Client: The target is a bacterial GIY-YIG nuclease family protein: MARAFYVYILASETRELYVGITNNLARRLVQHRDGTDPYRYVFRHATTRLVHVETAGEARDAIQREKQLKGWTRRRKLALIEETNPAWDDLTVAWRIL
The starting binder is a nanobody, numbered sequentially along its chain: QVQLQESGGGLVQAGGSLTLSCAVSGLVSRIALVGWFRQAPGKEREFVAAINWIVGNTYYTDSVKGRFTISRDNAKNTVFLQMNSLKPEDTAVYYCAASRRKGGSGYTSPDRYDYWGQGTQVTVSS

Co-folded model of the target and the binder:
């Protein structure tokens, strides 16, 4: 079985951004949506639209990437999202993750 | 910056099976979707199957459902198309293609795909 680690970006309707990491994307997205996420800040800001996902084979690569993305300016994160998802589609829907 | 190399094409009798391979190299971390298209002489390139490179979901055109299976070897960055119960109308050049775009519809359109292989001939005889 291949293992995967995901670095992802959630967006609110006003495009506030949250960068996260997980090894189980579907479960993590459910936690964000129903408010059981231990970081309740995400729930309060309604950053629930999945707009960007990257995968890594090793946890350390995903952790490094998450830290890198969290250090970027908002403008730089927007450019990353729009490079591959210019319509800002909810990837949960487009990829039928949930 | 992504290279695709197909292999596994050939001549096969109707009812037979064939497995195509597509080796994906280069900046593979940027790929969201890998698909197979085919083009018969005098026809436009048509969608066959695709796999989401990130989450592994698969998609098929109706005419191949139940006969073709797309899969991925995560360790080797290789995508396979297992073709069973082959028919003469499956005869075509098969192309592997990759897309960086994560969102949007239109995964069956060639315009969605940024990178293309050279193609491999599949011929199904009666």
């Amino acid at each position: 079985m291949a293992r995967a680690f995901y670095v992802y970006i959630l967006a609110s309707e006003t495009r506030e951004l949250y960068v996260g990491i997980t090894n189980n994307l579907a479960r993590r997205l459910v936690q964000h949506r129903d408010g059981t996420d231990p970081y309740r800040y995400v729930f309060r800001h309604a950053t629930t639209r999945l707009v960007h996902v990257e995968t890594a084979g090793e946890a350390r690569d995903a952790i490094q990437r998450e830290k890198q993305l969290k250090g970027w300016t908002r403008r730089r994160k927007l450019a990353l999202i729009e490079e591959t998802n210019p319509a800002w589609d909810d990837l949960t829907v487009a990829w039928r993750i949930l | 910056q992504v290279q695709l190399q197909e292999s596994g094409g050939g001549l096969v009798q109707a009812g037979g099976s064939l497995t195509l391979s597509c080796a994906v190299s280069g900046l593979v971390s940027r790929i969201a979707l890998v698909g197979w298209f085919r083009q018969a002489p005098g026809k436009e390139r048509e969608f066959v199957a695709a796999i989401n490179w990130i989450v592994g979901n698969t998609y098929y055109t109706d005419s191949v459902k139940g006969r073709f299976t797309i899969s991925r070897d995560n360790a080797k960055n290789t995508v396979f198309l297992q073709m069973n119960s082959l028919k003469p109308e499956d005869t075509a050049v098969y192309y592997c293609a990759a897309s960086r775009r994560k969102g949007g519809s239109g995964y069956t359109s060639p315009d969605r795909y940024d990178y293309w292989g050279q193609g491999t001939q599949v011929t199904v005889s009666s």
How does it sit?

Consultant: Every structure and outcome here is a model's prediction, plausible but never measured. CDR2 gathers around target Trp95: binder Asn52, Ile54 and Val55 pack against it, and Asn57 hydrogen-bonds to its backbone. Ile54 also meets target Tyr6 and Val53. In CDR3, Lys102 lies against target Thr84, Leu91 and Trp95, and the Gly104 backbone bonds to target Asp89. In CDR1, Arg30 forms a salt bridge with target Glu83.

Client: Say what tyrosine in place of Asn52, with serine in place of Arg101, does to the interaction.

Consultant: It is predicted to loosen it. Asn52 rests on target Trp95 and Arg101 grazes target Thr84, but the variant has no reliable pose. Tyrosine may be too bulky, though either substitution could be responsible.

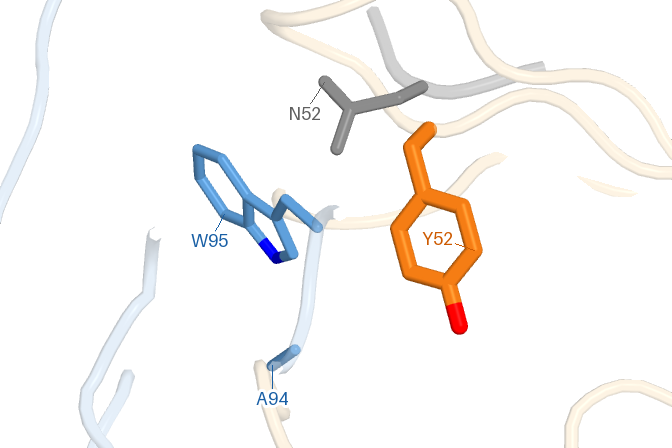
Tyrosine in place of Asn52 near target Ala94 and Trp95, with the old side chain gray, the new one orange and target residues blue. Only one of the repeated predictions is pictured each time, with dashes for its possible hydrogen bonds; only those that persist from model to model count as bonds in the text.

Client: With arginine in place of Tyr59, how well does it bind?

Consultant: Less well than the parent sequence, our best so far, the model predicts. This CDR2 tyrosine only brushes target Trp95, yet arginine leaves the placement uncertain. A positive charge may be unwelcome near target Arg96.

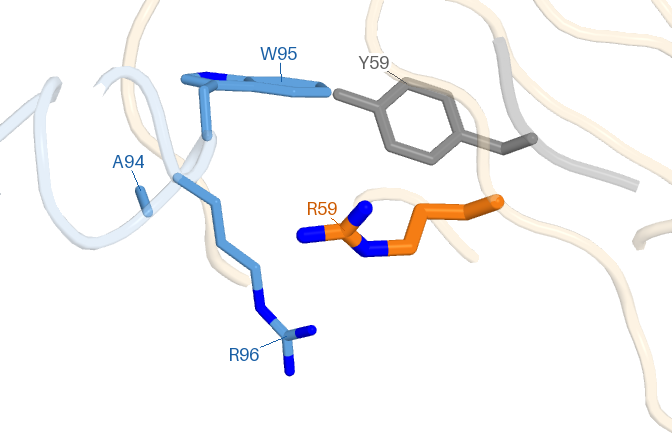
Arginine in place of Tyr59, with target Ala94, Trp95 and Arg96.

Client: True or false: proline in place of Arg30, plus isoleucine in place of Asn52, changes binding very little.

Consultant: True, as modelled, so the parent sequence stays. Isoleucine packs on target Trp95 as asparagine does. Proline gives up the bridge to target Glu83, while binder Tyr59 gains contact with target Arg96. Either the bridge matters little or other changes offset its loss.

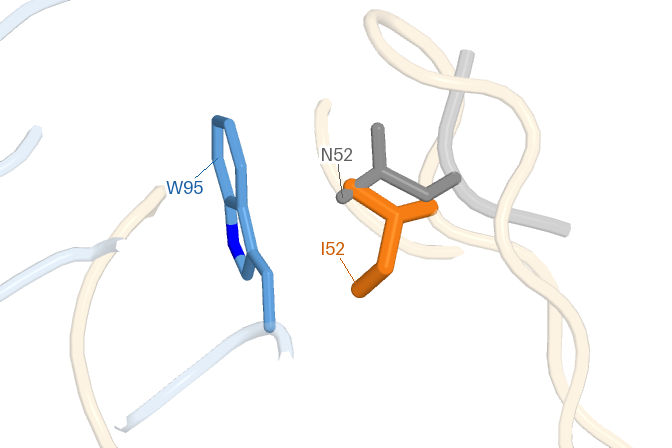
Isoleucine in place of Asn52, with target Trp95.

Client: True or false: leucine in place of Arg100 would boost affinity.

Consultant: True, predicted affinity rises greatly, and this becomes the parent sequence. In CDR3, arginine skims target Glu83 and Thr84, and leucine skims only Thr84. However, the nanobody shifts: Ser29 makes a backbone-to-backbone hydrogen bond with target Thr55, and Arg30 packs and pairs with target Glu54, while Lys102 stops packing on Thr84. The benefit probably comes from this new seating against the target's strand.

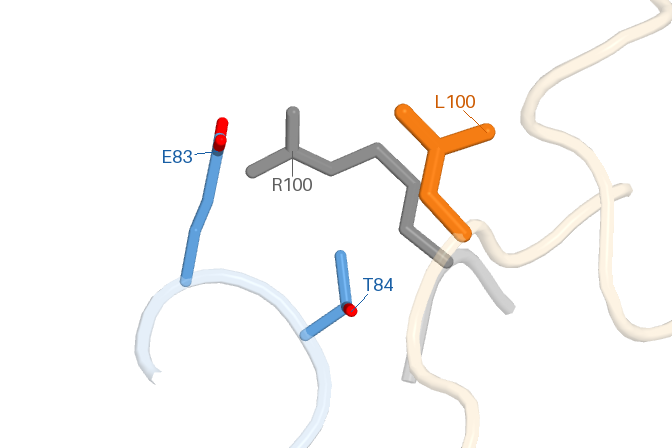
Leucine in place of Arg100, with target Glu83 and Thr84.

Client: Which direction does binding move with tyrosine in place of Ile54 and histidine in place of Gly103?

Consultant: Steeply downward in the prediction. Ile54 nestles among target Tyr6, Val53, Thr55 and Trp95, and Gly103 bonds backbone to backbone with target Thr84. No dependable pose remains. Either added ring could crowd a close fit.

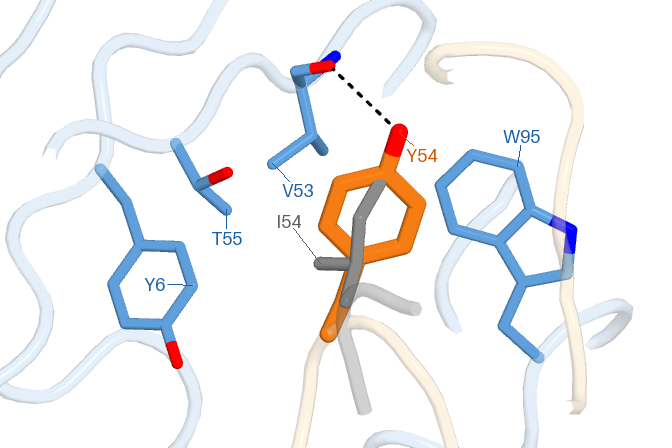
Tyrosine in place of Ile54, with target Tyr6, Val53, Thr55 and Trp95.

Client: How would leucine in place of Val55 change the interaction?

Consultant: It is expected to weaken it greatly. Valine packs against target Trp95 and Ile97, whereas leucine yields no trustworthy pose. Both are hydrophobic, so leucine's extra length or different branching is the likely problem.

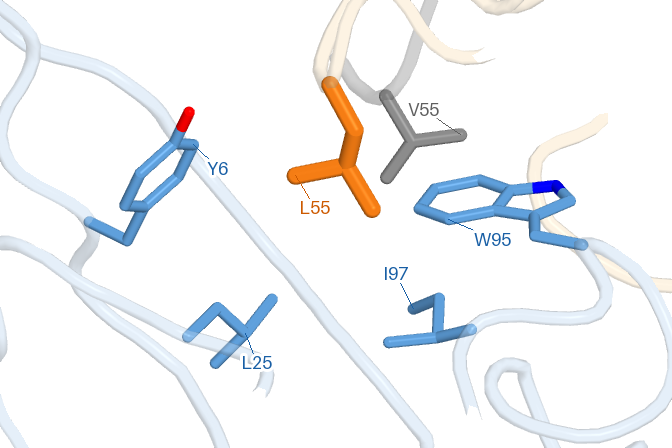
Leucine in place of Val55, with target Tyr6, Leu25, Trp95 and Ile97.

Client: What do isoleucine in place of Val28 and glycine in place of Arg30 do to the interaction?

Consultant: They loosen it in the model. Val28's faint touch on target Thr55 goes, as do Arg30's bridges to target Glu54 and Glu83. Binder Ser29 and Ile54 lose Thr55, and Val55 loses target Ile97. New contacts with target Thr84, Trp95 and Arg96 apparently cannot make up for the weaker hold on the strand.

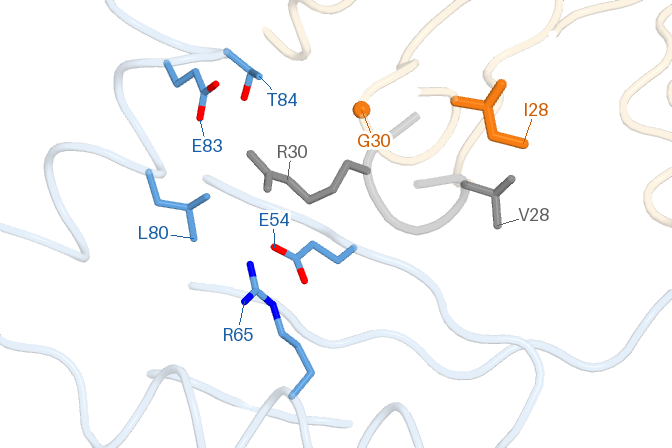
Glycine in place of Arg30 and isoleucine in place of Val28, with target Glu54, Arg65 and Glu83.

Client: After leucine in place of Ile54 and lysine in place of Gly104, how well does it bind?

Consultant: Far less well, by prediction. With no settled pose, neither Ile54's hydrophobic packing nor Gly104's bond to target Asp89 has a clear replacement. This round cannot separate the two substitutions.

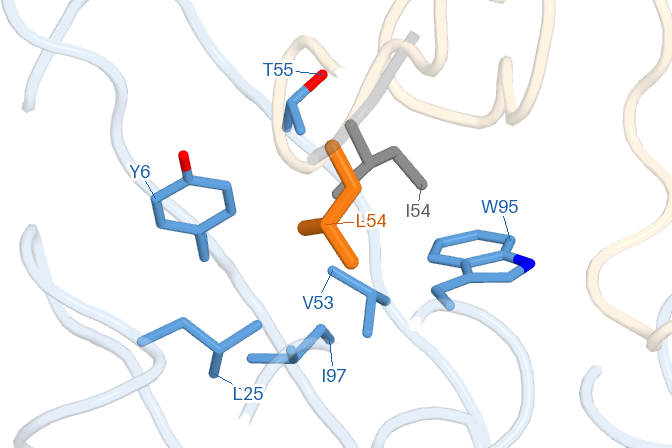
Leucine in place of Ile54, with target Tyr6, Val53, Thr55 and Trp95.

Client: True or false: valine in place of Ile54, with serine in place of Asp111, changes binding very little.

Consultant: False; predicted binding improves, and both join the parent sequence. Valine keeps target Tyr6, Thr55 and Trp95 but lets go of Val53. Neither residue at binder position 111 steadily touches the target. A smaller branched side chain may fit better, but the contacts don't explain the gain.

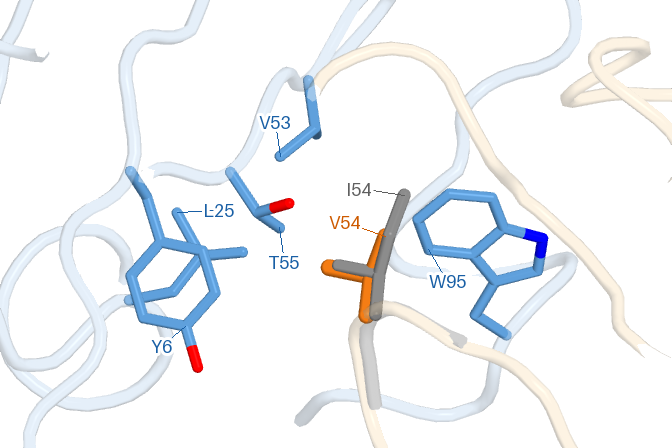
Valine in place of Ile54, with target Tyr6, Val53, Thr55 and Trp95.

Client: True or false: leucine in place of Arg30, with proline in place of Gly104, would boost affinity.

Consultant: True, computed affinity goes up, and both are carried forward. Leucine still packs on target Glu54, losing the salt bridge but also removing a positive charge near target Arg65. Proline trades a backbone hydrogen bond to target Asp89 for packing on Asp89 and Ala94, and may stiffen the loop. Binder Lys102 also gains target Asn85. Either substitution could account for the improvement.

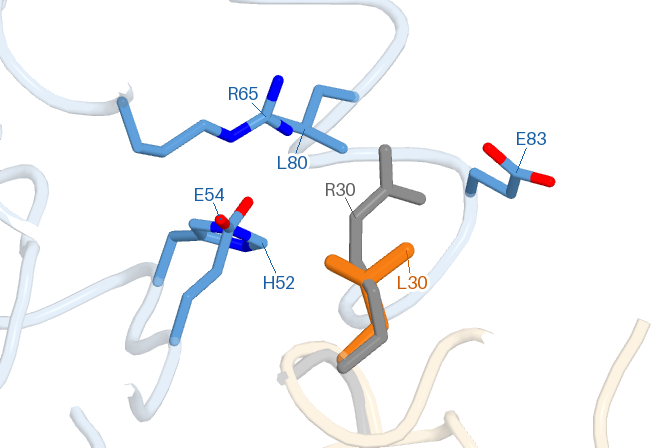
Leucine in place of Arg30, with target Glu54, Arg65 and Glu83.

Client: Which way does binding move with glycine in place of Ser29 and tyrosine in place of Lys102?

Consultant: Sharply downward, as modelled. Glycine retains the backbone bond to target Thr55. Tyrosine keeps most of lysine's contacts, including a bond to target Val53's backbone, and adds target His52, but its own backbone no longer bonds to target Trp95. That loss, or the missing charge, might matter, though the contacts hardly explain so large a drop.

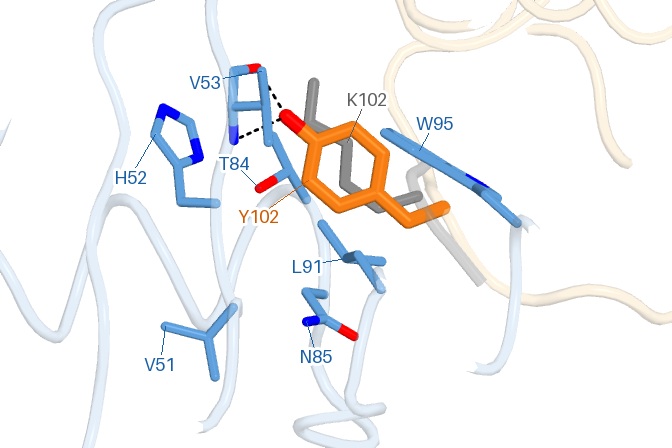
Tyrosine in place of Lys102, with target His52, Val53, Thr84, Leu91 and Trp95.

Client: How would lysine in place of Pro104 change the interaction?

Consultant: The prediction is a much weaker interaction. Proline sits against target Asp89 and Ala94; lysine finds no lasting partner, and the nanobody shifts. Despite the nearby acid, this spot seems to want something compact. Lysine here may also have contributed to the drop when paired with Leu54.

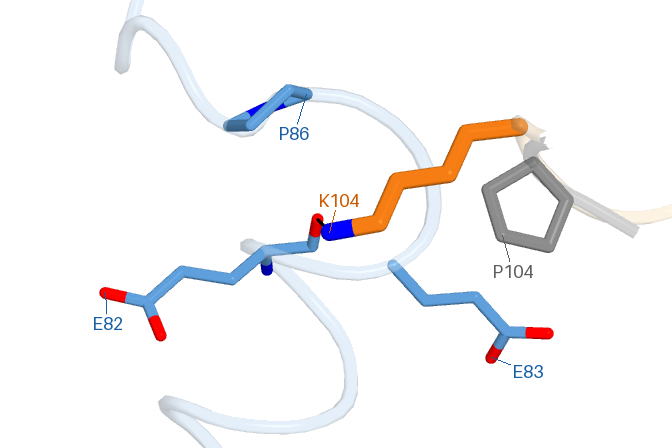
Lysine in place of Pro104, with the old binder laid onto the new pose near target Glu82, Glu83 and Pro86.

Client: Say what phenylalanine in place of Ser29 does to the interaction.

Consultant: It is predicted to loosen it. The backbone bond to target Thr55 survives, and the ring adds packing on target Glu54 and Arg65. It may be shielding those charges from water, so added contact need not help.

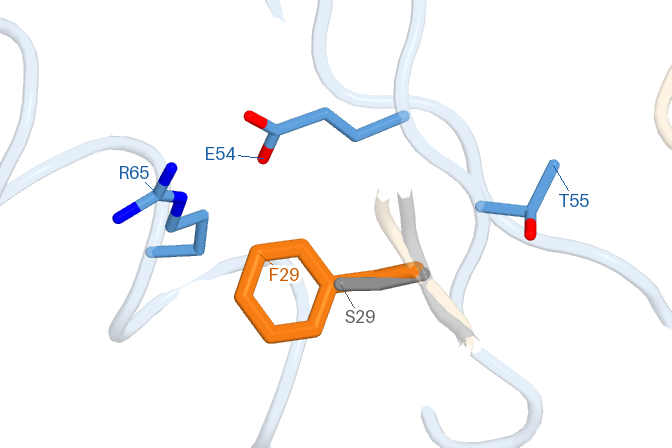
Phenylalanine in place of Ser29, with target Glu54, Thr55 and Arg65.

Client: After glycine in place of Leu30 and arginine in place of Lys102, how well does it bind?

Consultant: Much less well, the model expects, with no convincing pose. Glycine has no side chain to pack on target Glu54. Arginine keeps the charge, but its broad tip may not fit lysine's space by target Val53, Leu91 and Trp95. Either could be at fault.

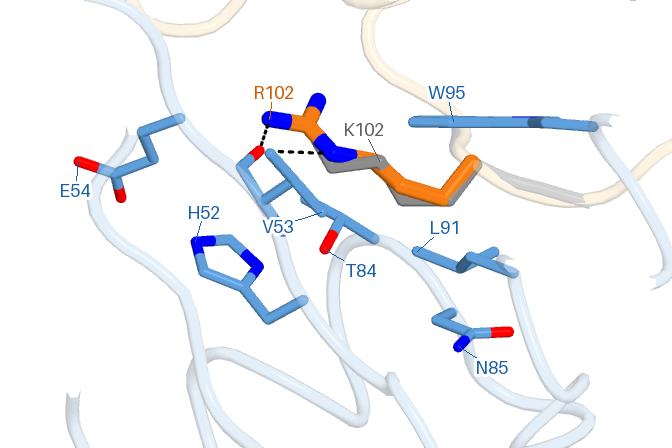
Arginine in place of Lys102, with target Val53, Thr84, Leu91 and Trp95.

Client: True or false: phenylalanine in place of Leu100 changes binding very little.

Consultant: True in the prediction, and leucine stays. Both merely graze target Thr84, which suggests the earlier gain owes more to removing arginine than to leucine's exact shape.

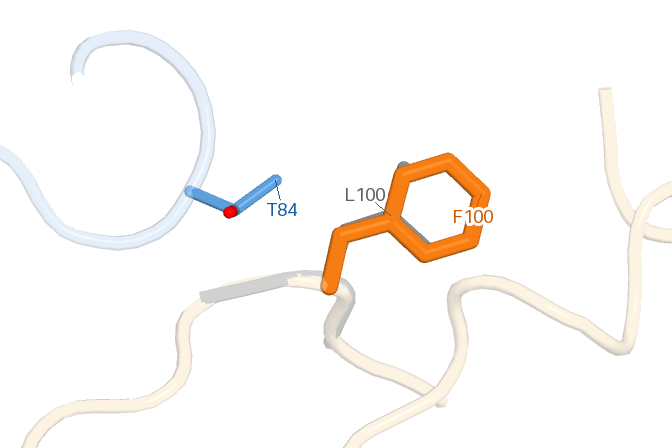
Phenylalanine in place of Leu100, with target Thr84.

Client: True or false: lysine in place of Arg101 would boost affinity.

Consultant: False; predicted affinity stays level, and arginine remains. Both brush target Thr84, and lysine also brushes Glu83. The charge is conserved and the contacts are marginal.

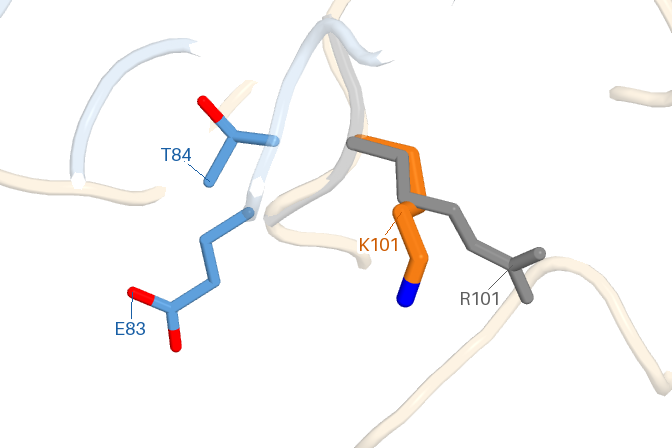
Lysine in place of Arg101, with target Glu83 and Thr84.

Client: Which direction does binding move with glycine in place of Ser29?

Consultant: It stays about flat in the model, so serine remains. The bond to target Thr55 uses the backbone and needs no side chain. This points to Tyr102 as the likely cause of the drop when the two are combined.

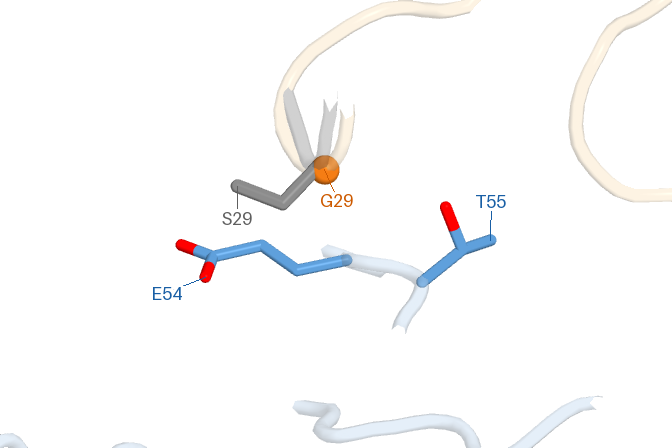
Glycine in place of Ser29, with target Glu54 and Thr55.

Client: Which design is best overall?

Consultant: The one with Leu30, Val54, Leu100, Pro104 and Ser111, predicted to bind far better than the start, with a confidently modelled interface: QVQLQESGGGLVQAGGSLTLSCAVSGLVSLIALVGWFRQAPGKEREFVAAINWVVGNTYYTDSVKGRFTISRDNAKNTVFLQMNSLKPEDTAVYYCAASLRKGPSGYTSPSRYDYWGQGTQVTVSS

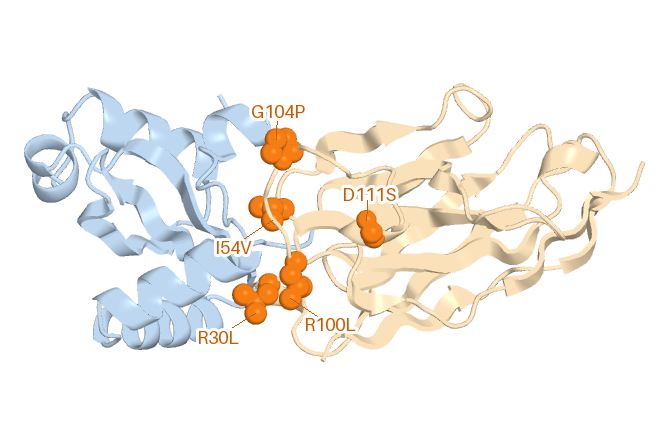
The final complex, with the target pale blue, the binder pale orange and side chains that differ from the start as orange spheres.

Client: So what does this target want from a binder?

Consultant: The predictions favor a close fit around target Trp95, supported by backbone bonds to target Thr55 and Thr84. In CDR2, that means compact, branched hydrophobic residues at 54 and 55, a modest side chain at 52, Asn57's hydrogen bond and tyrosine at 59. In CDR3, they favor slender lysine at 102, proline at 104 and an uncharged, hydrophobic residue at 100. In CDR1, position 29 is best kept small, with leucine at 30 against target Glu54.

They disfavor leucine at 55, phenylalanine at 29, arginine at 59 or 100, lysine at 104 and probably tyrosine at 102. Rings at 52, 54 or 103, leucine at 54, glycine at 30 and arginine at 102 are also suspect, though each appears only in combination.